A binder to this site on the ribonuclease P protein component from Bacteroidota faced a mixed chemical problem: exposed aromatic and aliphatic side chains lay among lysines and arginines, so nonpolar surface had to be covered without stranding charge. Structures and outcomes alike were computed rather than measured, each effect coming from a comparison of predicted interfaces.

Target sequence: MSNGPFTLSAAERLKSKKDIDTLFRQGEAFFVYPFKVFYTFKPTQHPALQMGVSAPKKLFRQSVQRNYLKRLVREAYRLQKPALQQIQQSEGLQLQLMLVYATTGKFTYDKVYHSIGNILDKLIKKAHPGDVGDAKKEA

Starting binder, 85 residues: EEFEYDNKKVDKVMREFLYVLVFPDYYAEDEEDEEAEEYKKYKKVPDEPIKLYNKLIKAMKEGDEEEIEKIIKKLQKFLDKILLN

A model of the two together, with the target as the first chain:
């Protein structure tokens, strides 16, 4: 059945309140319905890929609902992160990202999976510092 | 259906409003950076700003620029109050 071993990795979880605060105040951001995404990249000798997800209590009143919504994101992320993880590791980056359910609603796994895929594709493009400015023919 | 939205003014207001909504989930327990009135006030966001925020998301999906601007002004007013108090 489930193999949430990847959701148990403390090294992959964004938990530092200081880092989360920095992401909200200074991080780069974009919106891909239903998520607002905050992220940073930093070159480092200790590459790390950390992801946090929030389903705000003010938007999702029941804890069962919030836990379910967060599991959808973690599962979709786990299945799709390998391409981003490979680039983050090969480029030597500390990548931190925060996924916030930014609107009320009922979201199927298929919808979450597609949105997470789009989000990760955008992050992959931003993580290629050598080719980030490639602009697809404007260079 | 899925959509994206890119506007700096909207991004700033969304970022601040979401921080206010998320902050209690991460800092609210018995976190005592201080005995801060600041984090207590974040626990008590009224329903009206939340309804406005949901209308913002709908207006963004519909591309209703006039409604977006109207809602952004109202949300900024709320944020000014909570950040000052």
């Amino acid at each position: 059945m489930s193999n949430g071993p990847f959701t148990l990795s403390a090294a992959e979880r964004l938990k530092s309140k200081k880092d989360i605060d920095t992401l909200f105040r200074q991080g780069e951001a974009f919106f891909v319905y239903p998520f607002k995404v905050f992220y940073t990249f930093k070159p480092t000798q200790h590459p790390a890929l950390q992801m946090g997800v929030s389903a705000p209590k003010k938007l999702f009143r029941q804890s069962v609902q919030r836990n379910y919504l967060k599991r959808l994101v973690r599962e979709a992320y786990r299945l799709q992160k390998p391409a981003l993880q490979q680039i983050q590791q090969s480029e030597g980056l500390q990548l931190q990202l925060m996924l916030v359910y930014a609107t009320t609603g009922k979201f199927t796994y298929d919808k979450v999976y597609h949105s997470i895929g789009n989000i990760l594709d955008k992050l992959i493009k931003k993580a290629h510092p050598g080719d980030v400015g490639d602009a697809k023919k404007e260079a | 259906e899925e959509f994206e939205y890119d506007n700096k003014k909207v991004d700033k207001v969304m970022r601040e409003f979401l921080y206010v909504l998320v902050f209690p989930d991460y800092y609210a327990e018995d976190e005592e950076d201080e005995e801060a009135e600041e984090y207590k006030k974040y626990k008590k966001v009224p329903d009206e700003p939340i309804k406005l925020y949901n209308k913002l998301i709908k207006a963004m999906k519909e591309g209703d620029e006039e409604e977006i601007e109207k809602i952004i002004k109202k949300l900024q007013k709320f944020l000014d109050k909570i950040l000052l108090n």

Every swap was made in the binder. Each trial was built on, and compared with, the best design so far, called the baseline.

The first trial was M14→L + I57→N + M60→H. Both methionines had rested against target F31, M14 also against target K36, and I57 against target Y33 and T103. With these swaps, binding was likely to be far poorer. L14 and H60 had no stable partners, while N57 hydrogen-bonded to the backbone of target A102. That bond probably could not replace nonpolar cover over the aromatic rings.

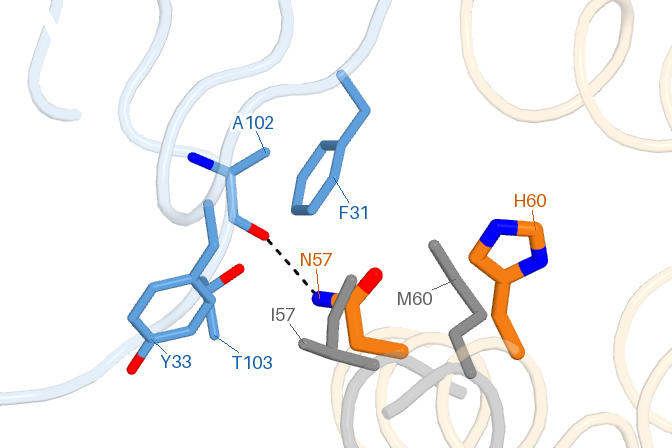
I57→N and M60→H near target F31, Y33, A102 and T103, with old side chains gray, new ones orange and target residues blue. Here and below, any dashes link polar atoms that lie close in one sampled model; only those that persist from model to model count as bonds in the text.

In R15→M + D25→A, the arginine had hydrogen-bonded to the backbone of target F24 and G27 and lain against target F24 and F38. D25 had touched target K57 and bonded to its backbone. Due to these swaps, the predicted interaction was severely undermined. M15 reached target A29 and F38, and A25 made no lasting contact. Neither side chain could hydrogen-bond as before, a plausible cause of the loss.

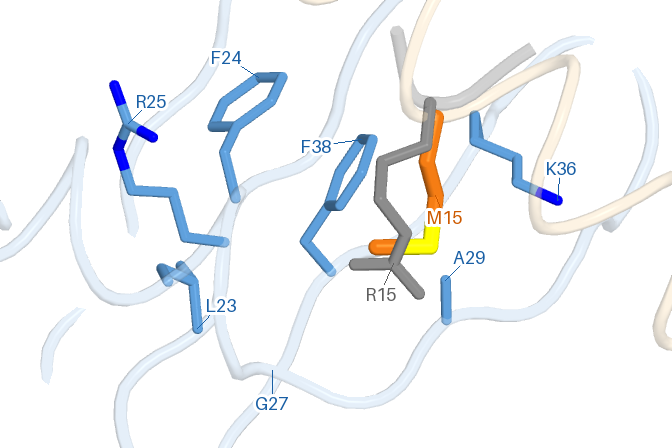
R15→M beside target F24, G27, A29 and F38.

E2→D + D47→L shortened a loop residue that touched target V32 and bonded to target H114 and N118, and replaced an aspartate with no steady partner. Afterwards, the predicted affinity was about the same. D2 kept only the H114 bond and L47 stayed unengaged, suggesting that the longer reach of glutamate was dispensable.

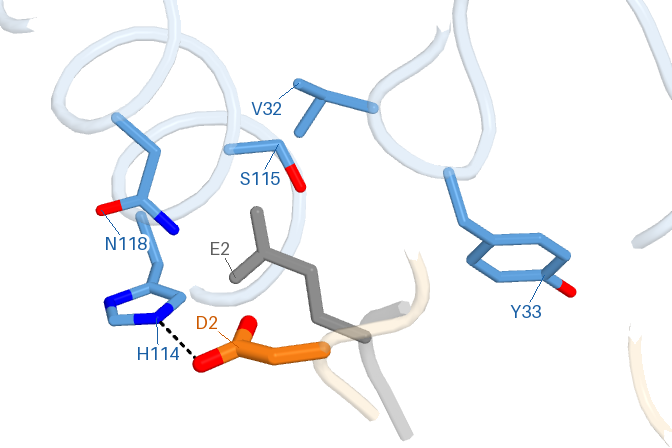
E2→D near target V32, H114 and N118.

D25→E + K43→L altered the aspartate at target K57 and a lysine whose backbone bonded to target K58. With this pair, binding was expected to be comparable. Both contacts survived, presumably because glutamate retained the carboxylate and a main-chain bond did not need the lysine side chain.

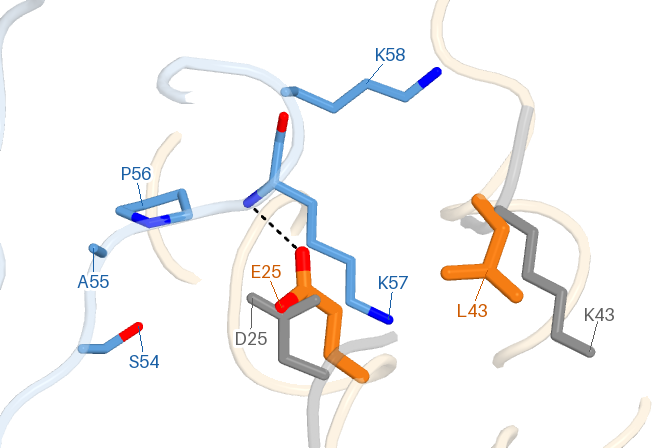
D25→E and K43→L along target P56, K57 and K58.

R15→S + L21→K + Y27→N replaced the arginine at target F24 and G27, a leucine against target K58 and L59, and a tyrosine against target K17. The modelled interaction was greatly weakened. No reliable binding arrangement emerged, so new contacts could not be assigned. Losing the arginine's reach and placing a positive charge near target K58 may both have contributed.

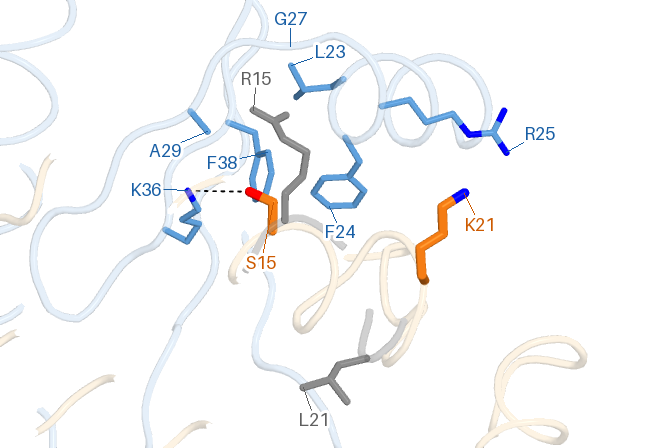
R15→S and L21→K, with target F24, G27 and F38 among the residues drawn.

In F3→L + E31→L, the phenylalanine had nestled against target F31 and Y33, bonding backbone to backbone with the latter, and the glutamate had formed a salt bridge with target K17. After the swaps, the predicted affinity was lower. L3 kept the same contacts, whereas L31 only grazed K17. Either the missing ring or the missing charge could have been responsible.

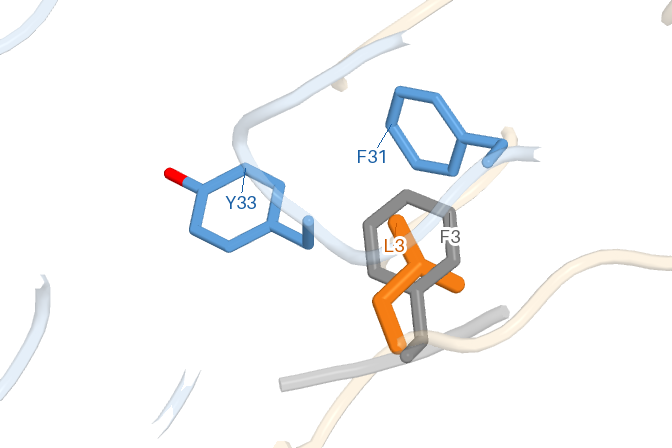
F3→L against target F31 and Y33.

K8→P + Y26→L changed a lysine without steady contact and a tyrosine that touched target I20 and M98, its backbone bonded to target K17. With these swaps, binding was likely to be better, and both entered the baseline. P8 stayed clear of the target, L26 retained only I20, and binder E2 gained a bond to target S115. The contacts did not readily explain the gain, although proline might have stabilized the start of the first helix.

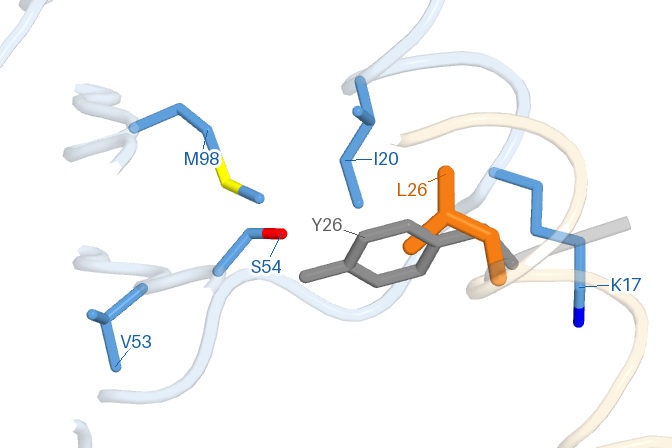
Y26→L near target K17, I20 and M98.

In Y5→P + Y53→H, Y5 had just brushed target F31, while Y53 had lain against target A102 and bonded to its backbone. The predicted interaction was essentially undisturbed. P5 made no stable contact and H53 kept the bond. Binder N54 gained bonds to target T103 and T104, perhaps offsetting the loss of binder F3's backbone bond to target Y33.

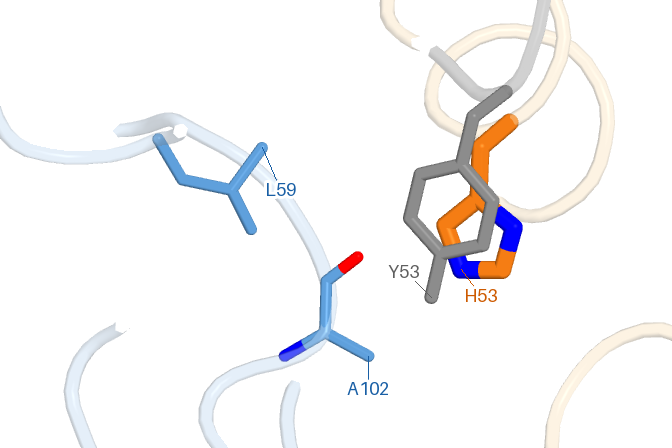
Y53→H beside target L59 and A102.

E31→P + N54→L involved a glutamate that by then had no steady partner and an asparagine only lightly touching target L59, T103 and T104. After this pair, the computed affinity was higher, and both swaps were carried forward. L54 settled against the threonines, whose methyl groups probably suited a nonpolar neighbor. P31 made no lasting contact, but an effect on its loop could not be excluded.

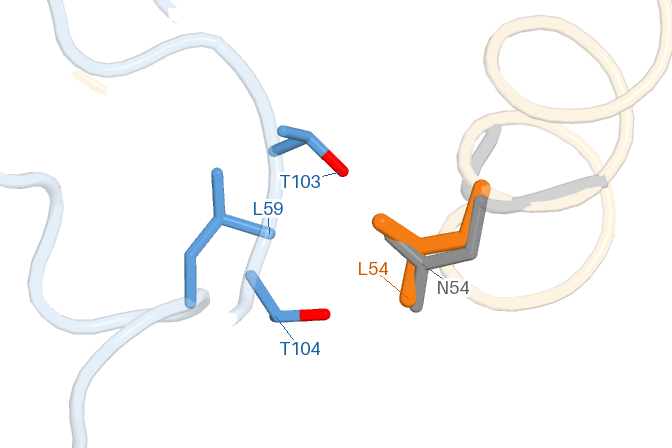
N54→L near target L59, T103 and T104.

F23→I + Y53→F removed a ring lying against target I20, D21 and F24, along with the hydroxyl of the tyrosine at target A102. Binding was expected to be comparable, and the baseline stood. I23 merely skimmed D21, and F53 touched A102 without a hydrogen bond. Neither feature seemed essential, though new contacts from binder I57 to target F31 and Y33 may have compensated.

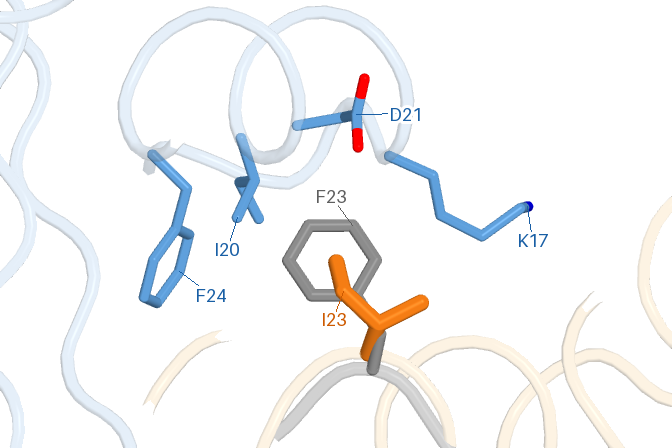
F23→I beside target I20, D21 and F24.

In L18→Y + D30→S, the leucine had sat among target K36, V100 and A102, and the aspartate had paired with target K17. Due to these swaps, the predicted interaction was badly undermined. Y18 exchanged V100 for target F38, S30 lost the salt bridge, and binder R15 and F23 no longer lay against target F24. The larger ring may have fitted poorly and displaced its neighbors.

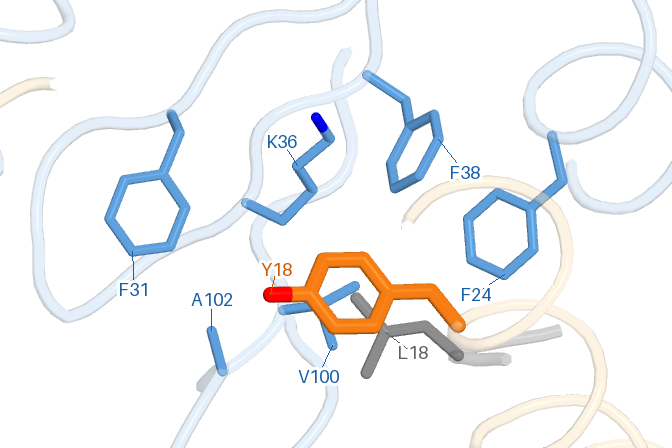
L18→Y among target K36, F38, V100 and A102.

E1→A + Y39→L + I57→G altered E1, in marginal contact with target Y33 and K111; Y39, marginally at target D21; and I57, against target T103. Afterwards, the modelled affinity was lower. None of the replacements held a steady contact, and binder M14 left target K36. Glycine may have both uncovered T103 and loosened the third helix.

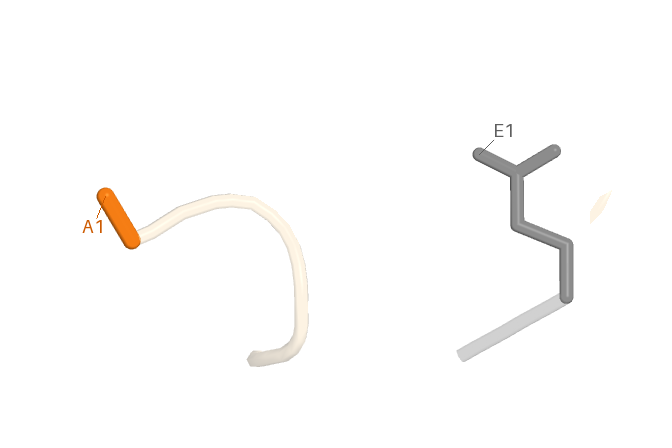
E1→A, with the old binder laid onto the new pose and no target residue close enough to draw.

M14→I + L18→E + L54→I changed the methionine at target F31 and K36, the leucine at target K36, V100 and A102, and the leucine at target T103 and T104. With all three, binding was likely to be much poorer. I14 lost F31, E18 exchanged V100 for target F38, and I54 exchanged T103 for target L59. Burying a carboxylate in a largely nonpolar patch was probably costly, even beside a lysine, though the other swaps could have shared the blame.

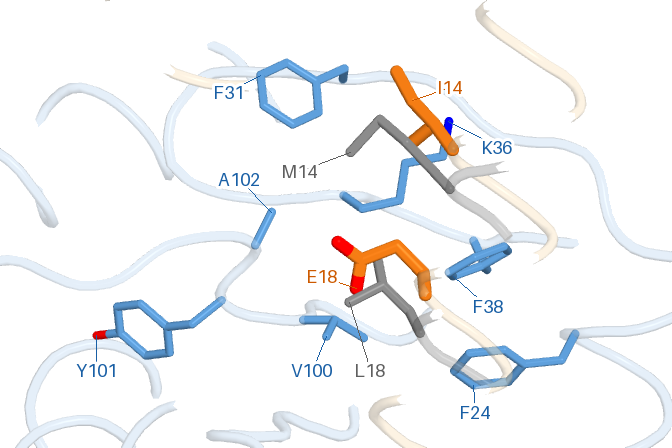
L18→E and M14→I near target F31, K36, F38, V100 and A102.

In E1→D + E35→N + K43→L, E1 had only grazed target Y33 and K111, E35 had no stable partner, and K43 had bonded through its backbone to target K58. The predicted interaction was reinforced, and all three swaps joined the baseline. D1 formed a salt bridge with K111 and L43 kept the backbone bond. N35 brushed target K17, which gained a bond from binder Y39 but lost its salt bridge with binder D30. Since K43→L had earlier been part of a neutral pair, the new polar contacts were the likelier explanation.

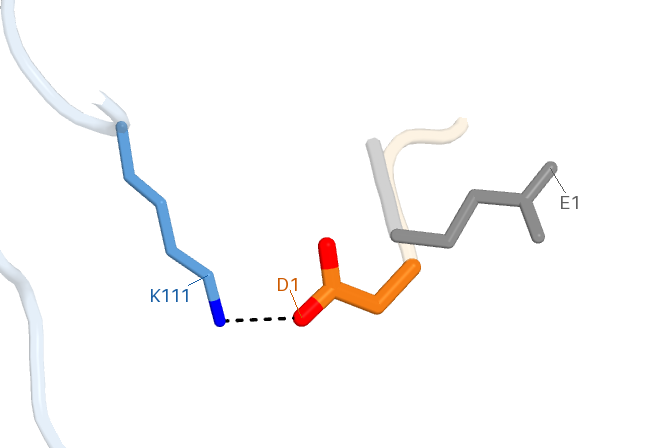
E1→D beside target K111.

R15→L + F23→W + L54→V replaced the arginine at target F24, G27 and F38, the ring at target I20, D21 and F24, and the leucine at target T103 and T104. After these swaps, the predicted affinity was far lower. L15 retained only F38, W23 only D21, and V54 scarcely reached the threonines. Like methionine and serine, leucine probably could not reproduce the arginine's bonds to the target backbone.

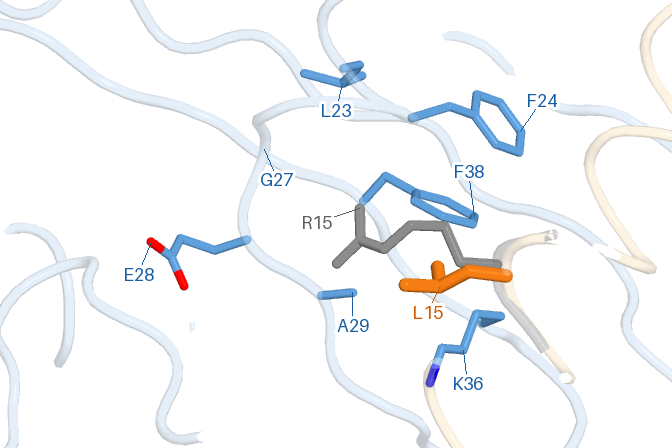
R15→L near target F24, G27 and F38.

Y27→F + I57→V trimmed side chains resting against target K17 and T103, respectively. With this pair, binding was expected to be comparable, and the baseline was retained. Both contacts persisted, suggesting that an aromatic ring and a smaller branched side chain sufficed.

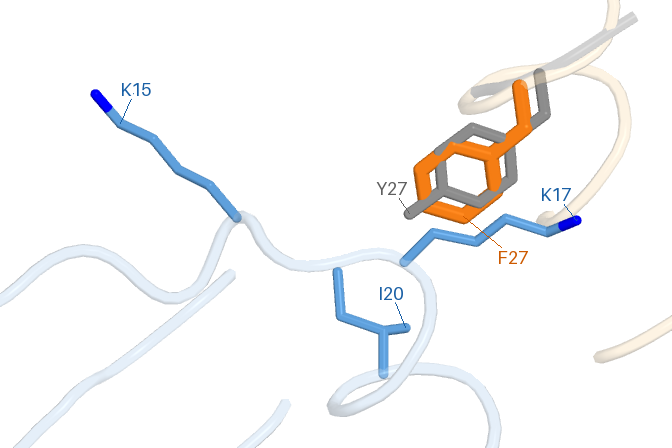
Y27→F beside target K15, K17 and I20.

The best design overall carried E1→D + K8→P + Y26→L + E31→P + E35→N + K43→L + N54→L. It was predicted to bind far better than the start, with a confidently modelled interface.

Final binder: DEFEYDNPKVDKVMREFLYVLVFPDLYAEDPEDENAEEYKKYLKVPDEPIKLYLKLIKAMKEGDEEEIEKIIKKLQKFLDKILLN

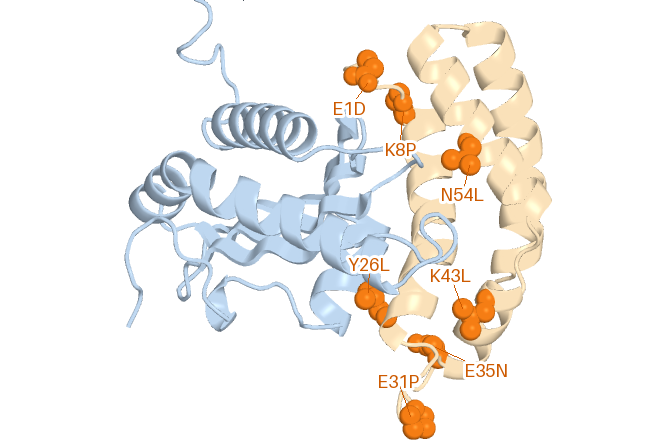
The final complex, with the target pale blue, the binder pale orange and side chains differing from the start as orange spheres.

Because swaps always came in groups, preferences at single positions remained inferences. The predictions favored an interface centered on the binder's first helix: arginine at 15 to bond to the backbone of target F24 and G27, leucine at 18 against target V100 and A102, and methionine at 14 against target F31. Every trial replacing one of these fared far worse.

Around that core, the predictions favored phenylalanine at binder position 3 for target F31 and Y33, leucine at 54 for target T103 and T104, and isoleucine or valine at 57. Acidic side chains suited the polar rim, at binder positions 1, 4, 11 and 25 facing target K111, K122, K36 and K57. Positions 27 and 53 tolerated other aromatic rings. The changes to avoid were those that removed the arginine's hydrogen bonds, put bulk or charge at 18, or stripped nonpolar cover from the target's aromatic residues and threonines.